Editing a nanobody against a DUF3168 domain-containing protein

A glutamate projected from a helix of the target, a DUF3168 domain-containing protein, into a cluster of arginine, threonine and tryptophan side chains on the binder, a 112-residue nanobody. All structures and binding effects described here were predicted by a model, and none is an experimental finding.

Target sequence: MKDLSELEFSDLVYEKLENLYKNKPILSNPNTESKFPILELHTPLKSVNLTENGFPIRSTFQISITCWNEKQRQAMKMIDKVDKKLQELNFTRTNTSPAVYDPILQKYGITITFEVCYNSITTSFNLR

Starting nanobody: EVQLVESGGGLVQAGGSLRLSCVASGIIVDKTRMAWYRQPPGNERDWVATIFYTIILYADSVKGRFTVSRDNAKNTLYLQMNSLEPEDTATYYCWDRRNKIWGQGTLVTVSS

Here is the predicted structure of the unmutated complex.
Amino acid sequence: MKDLSELEFSDLVYEKLENLYKNKPILSNPNTESKFPILELHTPLKSVNLTENGFPIRSTFQISITCWNEKQRQAMKMIDKVDKKLQELNFTRTNTSPAVYDPILQKYGITITFEVCYNSITTSFNLR
Amino acid sequence: EVQLVESGGGLVQAGGSLRLSCVASGIIVDKTRMAWYRQPPGNERDWVATIFYTIILYADSVKGRFTVSRDNAKNTLYLQMNSLEPEDTATYYCWDRRNKIWGQGTLVTVSS
Repeated sequence: MKDLSELEFSDLVYEKLENLYKNKPILSNPNTESKFPILELHTPLKSVNLTENGFPIRSTFQISITCWNEKQRQAMKMIDKVDKKLQELNFTRTNTSPAVYDPILQKYGITITFEVCYNSITTSFNLR
Repeated sequence: EVQLVESGGGLVQAGGSLRLSCVASGIIVDKTRMAWYRQPPGNERDWVATIFYTIILYADSVKGRFTVSRDNAKNTLYLQMNSLEPEDTATYYCWDRRNKIWGQGTLVTVSS
């Protein structure tokens, strides 16, 4: 049995994605010295759905990722790559933001949101 | 204190297989997030695989060829490497993320 924390979940997502692009994912907004393309991993959310004797048995994790690139269509292509990687862990994409241009960075960002169920007994990620 | 000792590296021809071992002390491998990394000559350390309870992750470059496993009785982490390619040549390290402890590494050389 293992209750998975938000930090532990974030670290697993980081590892799953860390070799997807030459530039490793970042955990905070990119700056003018950042190199692109790059993924920005946001802080995950955890909802405990079922407990037994105060111990979480089933939880839902949600994480948002911003795909940053030079052009809007290139950022859209990053979505497909992230989808394929996280689908291997039974994640489901639940939201995609409009592309946003950052005038300081001169880059486009698209934020995508994923959801997955976690079973503390089997220590596994499951489809919703 | 935590110690990780890798072994099993060596010279192998392309298409061959090797099994690496990481013997741990000061931690319980079955309950610790463990990872394999590799450092090709003259390059940065690259992530290879992670194991944490039943969660196992592989880098795309090794998926289908490499397998991570554990032997809890020996407190040992394994990396089975099949269908080796020259690009797999590197020093392989096991990693305990929580304690930030690396092993000394074991060199794998894959010849053409």

With each chain numbered sequentially, rather than by an antibody scheme, that glutamate was the target's E15. Its helix also carried E8, D11, L12 and K16. The nanobody met this helix with its three binding loops, CDR1 to CDR3, and part of its framework, while CDR2 also reached the target's N-terminal loop and strand residues T123 and F125. Each candidate was made from, and compared with, the best design so far, called the template.

The first candidate carried L57→I in CDR2, where leucine rested against the target's K16 and L89. Put simply, the edit was predicted to make the binder stick less tightly. Isoleucine could not be placed reliably. It has the same size as leucine but branches nearer the backbone, which may have fitted this surface less well.

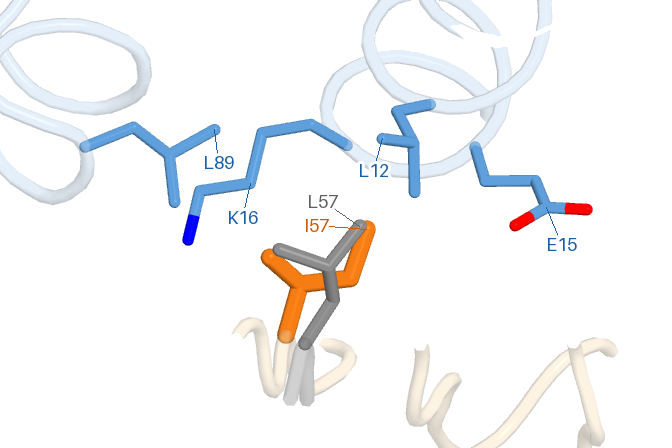
L57→I near target L12, E15, K16 and L89, with the old side chain in gray, the new one in orange and target residues in blue. In every panel, a dashed line is a polar contact in that particular model; a bond that most other predictions lack is treated as absent in the text.

F52→D + I55→T changed two CDR2 residues. F52 lay against the target's K2, L4 and E8, and I55 against its L12 and F125. Given these edits, the candidate was expected to fall far short of the template in binding. No dependable bound arrangement emerged. Both edits removed hydrophobic surface, and aspartate may have been repelled by target E8, but their effects could not be separated.

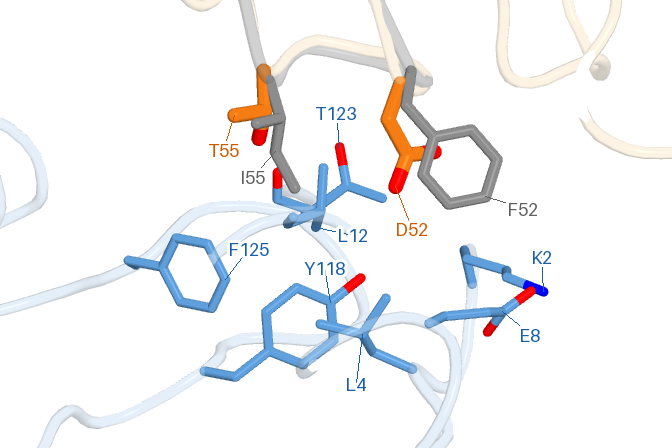
F52→D + I55→T, laid onto the template's pose, near target L4, E8, L12 and F125.

L57→E put an acid in place of the leucine touching the target's K16 and L89. Predicted binding after this edit was much weaker, and the new contacts were uncertain. Although target lysines lay nearby, any attraction to them probably failed to repay the cost of losing nonpolar contact and partly burying a charge.

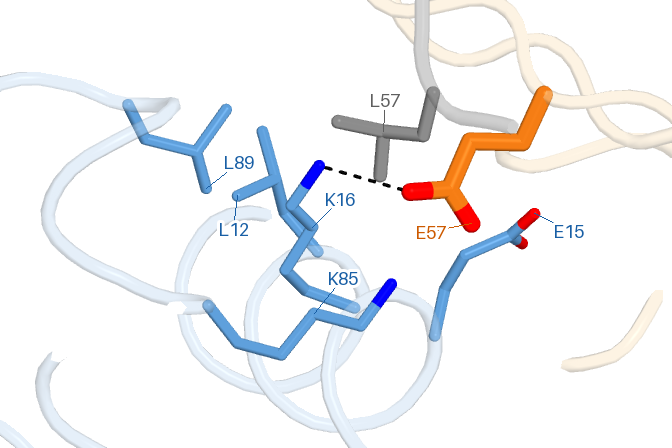
L57→E beside target L12, E15, K16, K85 and L89.

F52→Y added a hydroxyl to the CDR2 ring that met the target's K2, L4 and E8. This candidate was predicted to lose affinity. The model left its placement unresolved, though a hydroxyl can be costly if it gives up water without finding another hydrogen-bond partner.

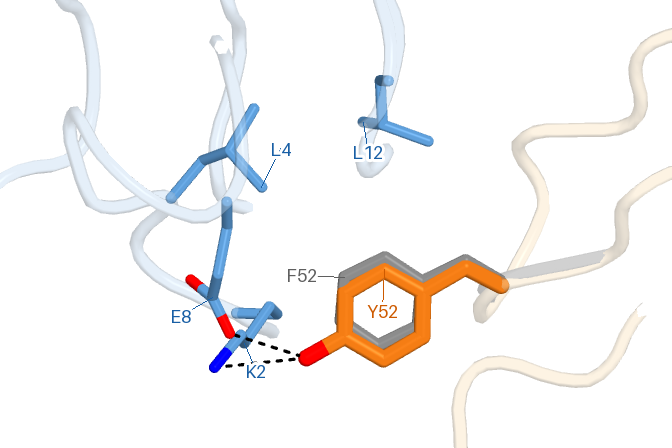
F52→Y beside target K2, L4, E8 and L12.

L57→F introduced an aromatic ring where leucine touched the target's K16 and L89. The model suggested that this enhanced recognition of the target. Phenylalanine kept those contacts and also reached target L12 and E15, so its broad, nonpolar face probably covered the helix better. Elsewhere, binder R97 settled against target E15 and lost its salt bridge to target D11, while binder T50 stopped leaning on E15 but kept its hydrogen bond. This candidate became the template.

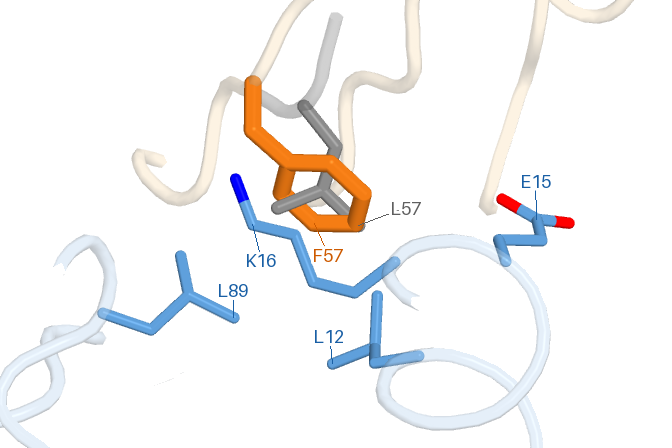
L57→F beside target L12, E15, K16 and L89.

F52→Y was then made alongside F57, in a template where F52 touched the target's L4, E8 and L12. Put simply, the computed grip on the target was much looser. No trustworthy structure resulted, but a polar tip again seemed poorly suited to a spot bordered by leucine.

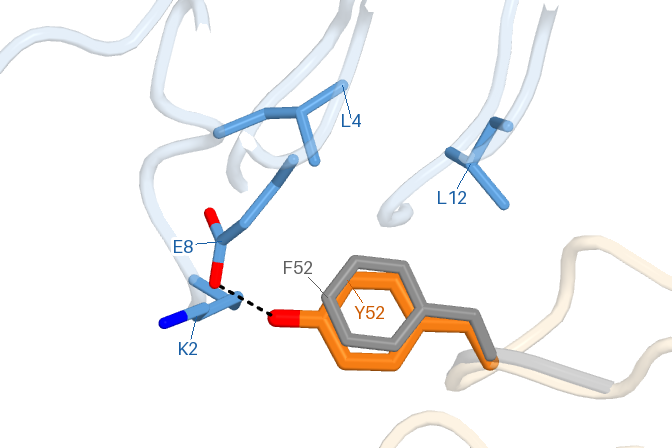
F52→Y in the F57 template, with target K2, L4, E8 and L12.

Y53→R + T54→S altered neighboring CDR2 residues. Y53 rested on the target's K2 and T123, while T54 hydrogen-bonded to the backbone of target T122 and T123 and to the T123 side chain. With this pair, binding was expected to fall well below that of the template. The new contacts could not be established. Serine retained a hydroxyl but lacked the methyl group that may have oriented it, although either edit could have caused the loss.

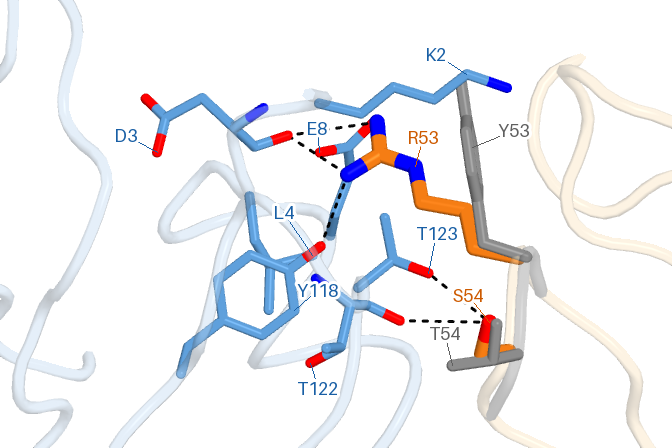
Y53→R + T54→S near target K2, D3, E8, Y118, T122 and T123.

F57→Y + R98→V changed the ring covering the target's L12, E15, K16 and L89, together with a CDR3 arginine that made no lasting target contact. Modelled binding after these edits was much weaker, with no settled placement. Tyrosine's hydroxyl may have been awkward to bury, or valine may have altered the shape of CDR3.

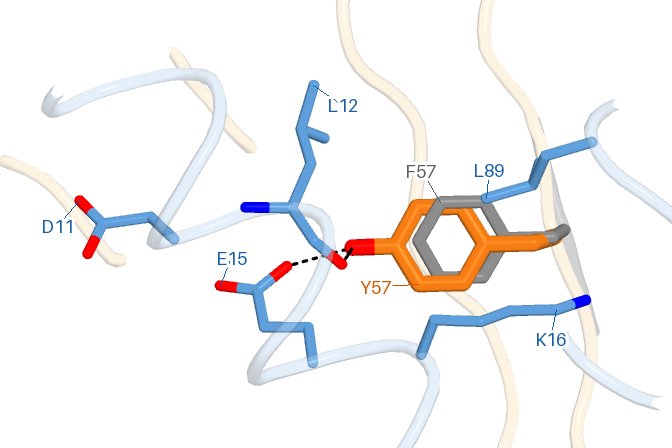
The F57→Y edit beside target D11, L12, E15, K16 and L89.

Y53→R on its own replaced the ring lying against the target's K2 and T123. The candidate was predicted to lose a great deal of affinity. Without a reliable structure, contacts could not explain why. The result did show that, in this template, the edit was harmful even with the binder's T54 intact.

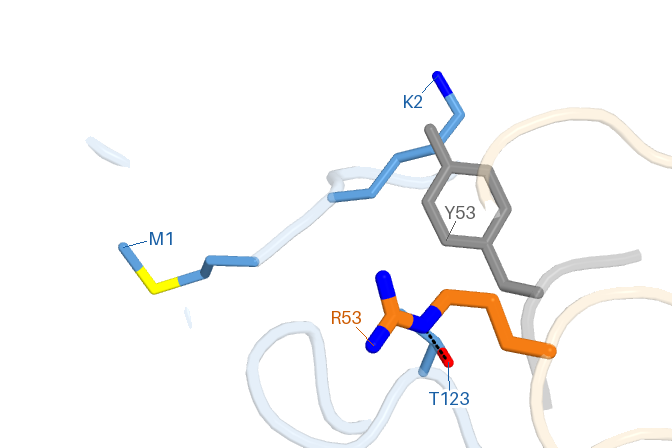
Y53→R beside target M1, K2 and T123.

T54→Y exchanged the small residue hydrogen-bonded to the target's T122 and T123 for a large aromatic one. The model suggested that this severely hindered recognition, and it found no convincing fit. Tyrosine holds its hydroxyl much farther from the backbone, so it probably could not reproduce threonine's close-range bonds.

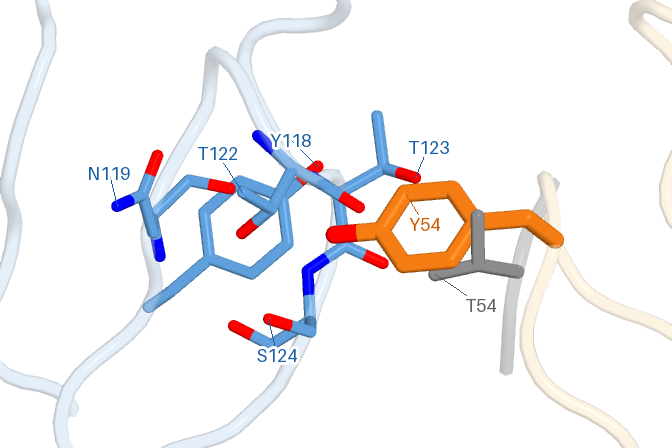
T54→Y, laid onto the template's pose, near target Y118, T122, T123 and S124.

T50→R replaced the CDR2 threonine that hydrogen-bonded to the target's E15. Put simply, the binder was predicted to stick far less tightly. Arginine can pair with glutamate, but no well-defined complex supported that here. It may have been too long for the space, especially with binder R33 already engaging the same glutamate.

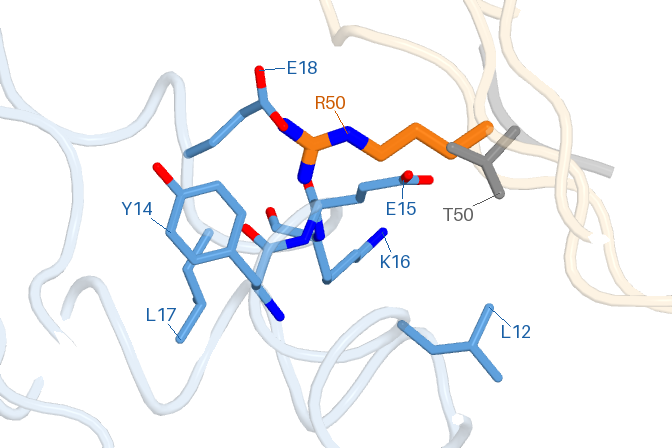
T50→R, laid onto the template's pose, near target L12, Y14, E15 and E18.

F57→W + R97→K enlarged the ring on the target's L12, E15, K16 and L89 and replaced a CDR3 arginine that, in this template, touched target E15 and formed a salt bridge with target E18. Given both edits, the candidate was expected to bind far less well than the template. Neither new side chain could be located with confidence. Tryptophan may have been too bulky, or lysine a poor substitute for arginine's broad charged tip.

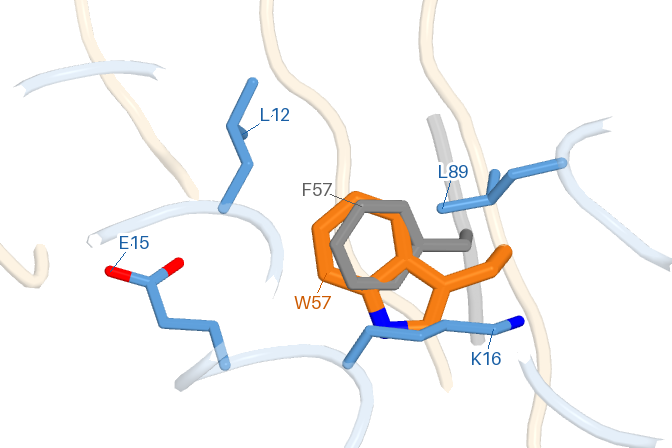
The F57→W edit beside target L12, E15, K16 and L89.

Y53→N + R98→T replaced the tyrosine on the target's K2 and T123 and the CDR3 arginine that lacked a steady target partner. Computed binding afterward was weaker. N53 still touched target T123 but no longer K2, T98 made no persistent contact, and binder T50 again leaned on target E15. The smaller footprint at position 53 was a plausible cause, though the CDR3 edit might have contributed.

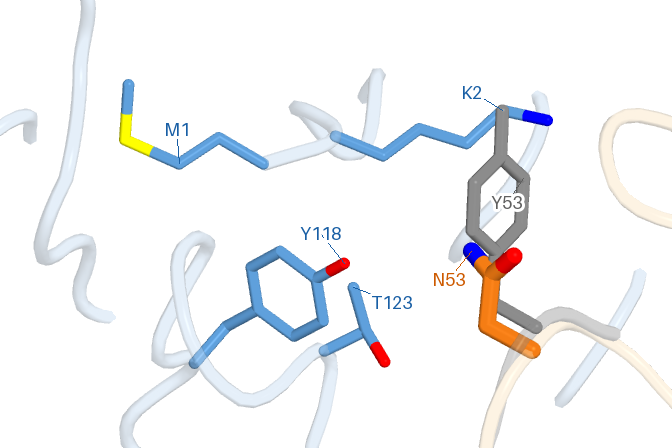
The Y53→N edit beside target M1, K2, Y118 and T123.

R33→M + Y53→R combined edits in CDR1 and CDR2. R33 lay against the target's D11 and L12 and formed salt bridges with its D11 and E15, while Y53 touched its K2 and T123. The candidate was predicted to gain a great deal of affinity, and it became the template.

M33 gave up the salt bridges and nestled against target E8, D11 and L12. R53 kept the tyrosine's contacts, hydrogen-bonded to target Y118 and to the backbone of target K2 and D3, and formed a salt bridge with target E8. Since Y53→R alone had fared badly, R33→M made the difference when R53 was present. Perhaps removing one positive charge from this helix let another settle near it, while methionine covered the target's leucine. R33→M was never tried alone, so its independent effect remained unknown.

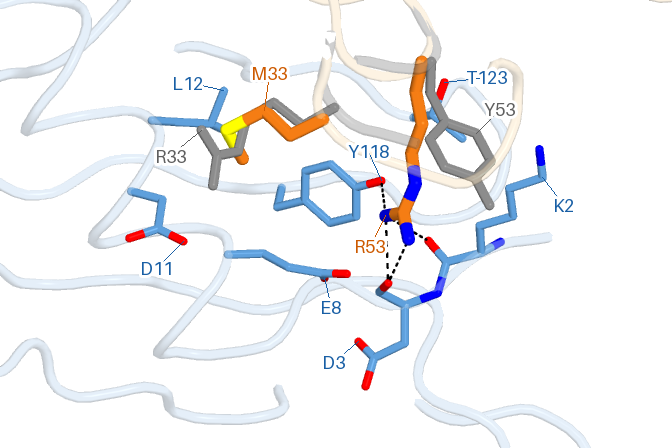
R33→M + Y53→R among target K2, D3, E8, D11, L12, Y118 and T123.

F52→W enlarged the ring seated against the target's L4, E8 and L12. The model suggested that recognition was greatly impaired. It offered no firm placement, but a space that suited phenylalanine was probably too tight for tryptophan's fused rings.

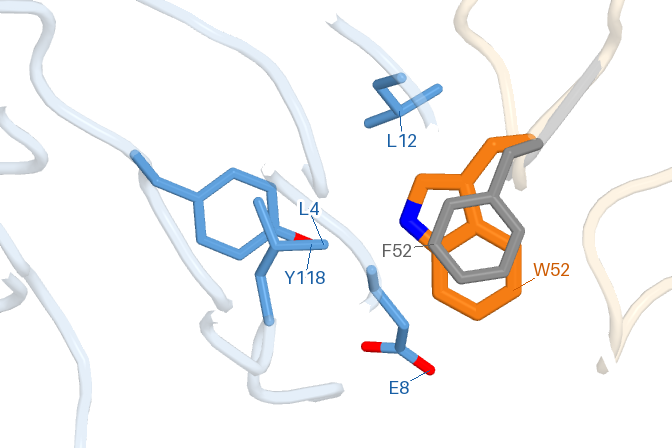
F52→W, laid onto the template's pose, near target L4, E8, L12 and Y118.

M33→Q + R53→Q replaced the methionine on the target's E8, D11 and L12 and the arginine bonded to its K2, D3, E8 and Y118. Put simply, the pair made the predicted hold much weaker. Q33 still touched target D11 and L12 and hydrogen-bonded to the target's E15 and D11 backbone, but left E8. Q53 merely rested on target K2 and T123. Binder F52 gained contact with target K2, while binder I55 lost target L12. The new hydrogen bonds apparently could not make up for what was lost, although neither edit could be blamed separately.

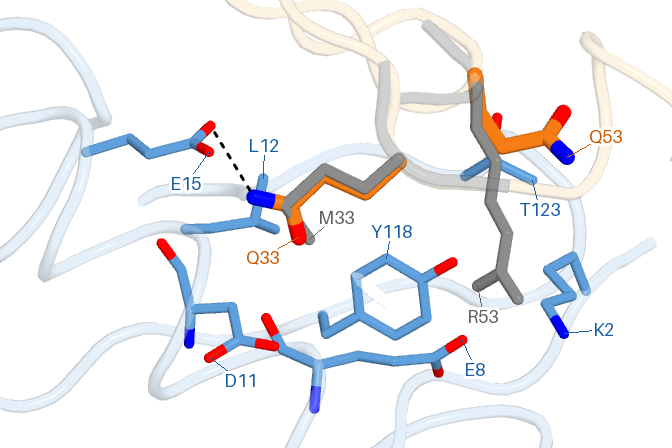
M33→Q + R53→Q among target K2, E8, D11, L12, E15, Y118 and T123.

The best design overall carried R33→M + Y53→R + L57→F. It was predicted to bind far better than the starting nanobody, and its interface was modelled with confidence.

Final nanobody: EVQLVESGGGLVQAGGSLRLSCVASGIIVDKTMMAWYRQPPGNERDWVATIFRTIIFYADSVKGRFTVSRDNAKNTLYLQMNSLEPEDTATYYCWDRRNKIWGQGTLVTVSS

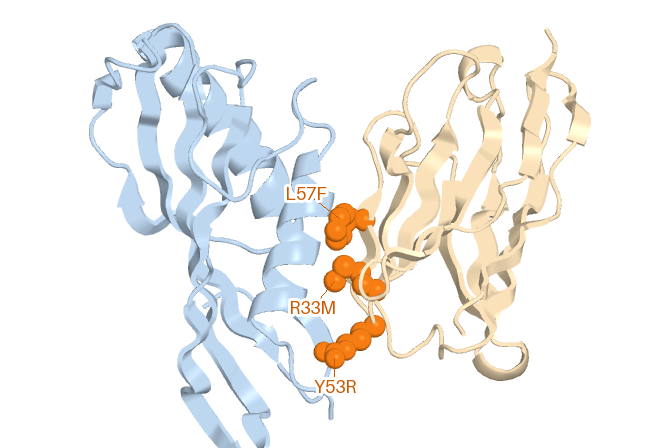
The final complex, with the target in pale blue, the binder in pale orange and side chains that differ from the start as orange spheres.

The predictions favored a binder that covered the target's L12 and its surroundings with well-sized nonpolar side chains: M33, F52, I55 and F57. Beside that patch, they favored binder T54 bonding to target T122 and T123, and binder R53 linking target E8, Y118 and the N-terminal backbone, provided M33 accompanied it. Binder W47, T50 and R97 surrounded target E15. Binder Y37, D30, D60 and K63 added polar contacts with target E18, K2, K85 and E88, respectively, though these positions, like W47, were never edited.

The predictions disfavored a hydroxyl or a larger ring at binder position 52, isoleucine or an acid at 57, and bulky replacements for T50 or T54. Glutamines at both 33 and 53 also fared poorly. A nearby opposite charge on the target was not enough to justify a charged edit, which appeared to help only when the neighboring binder residues suited it too.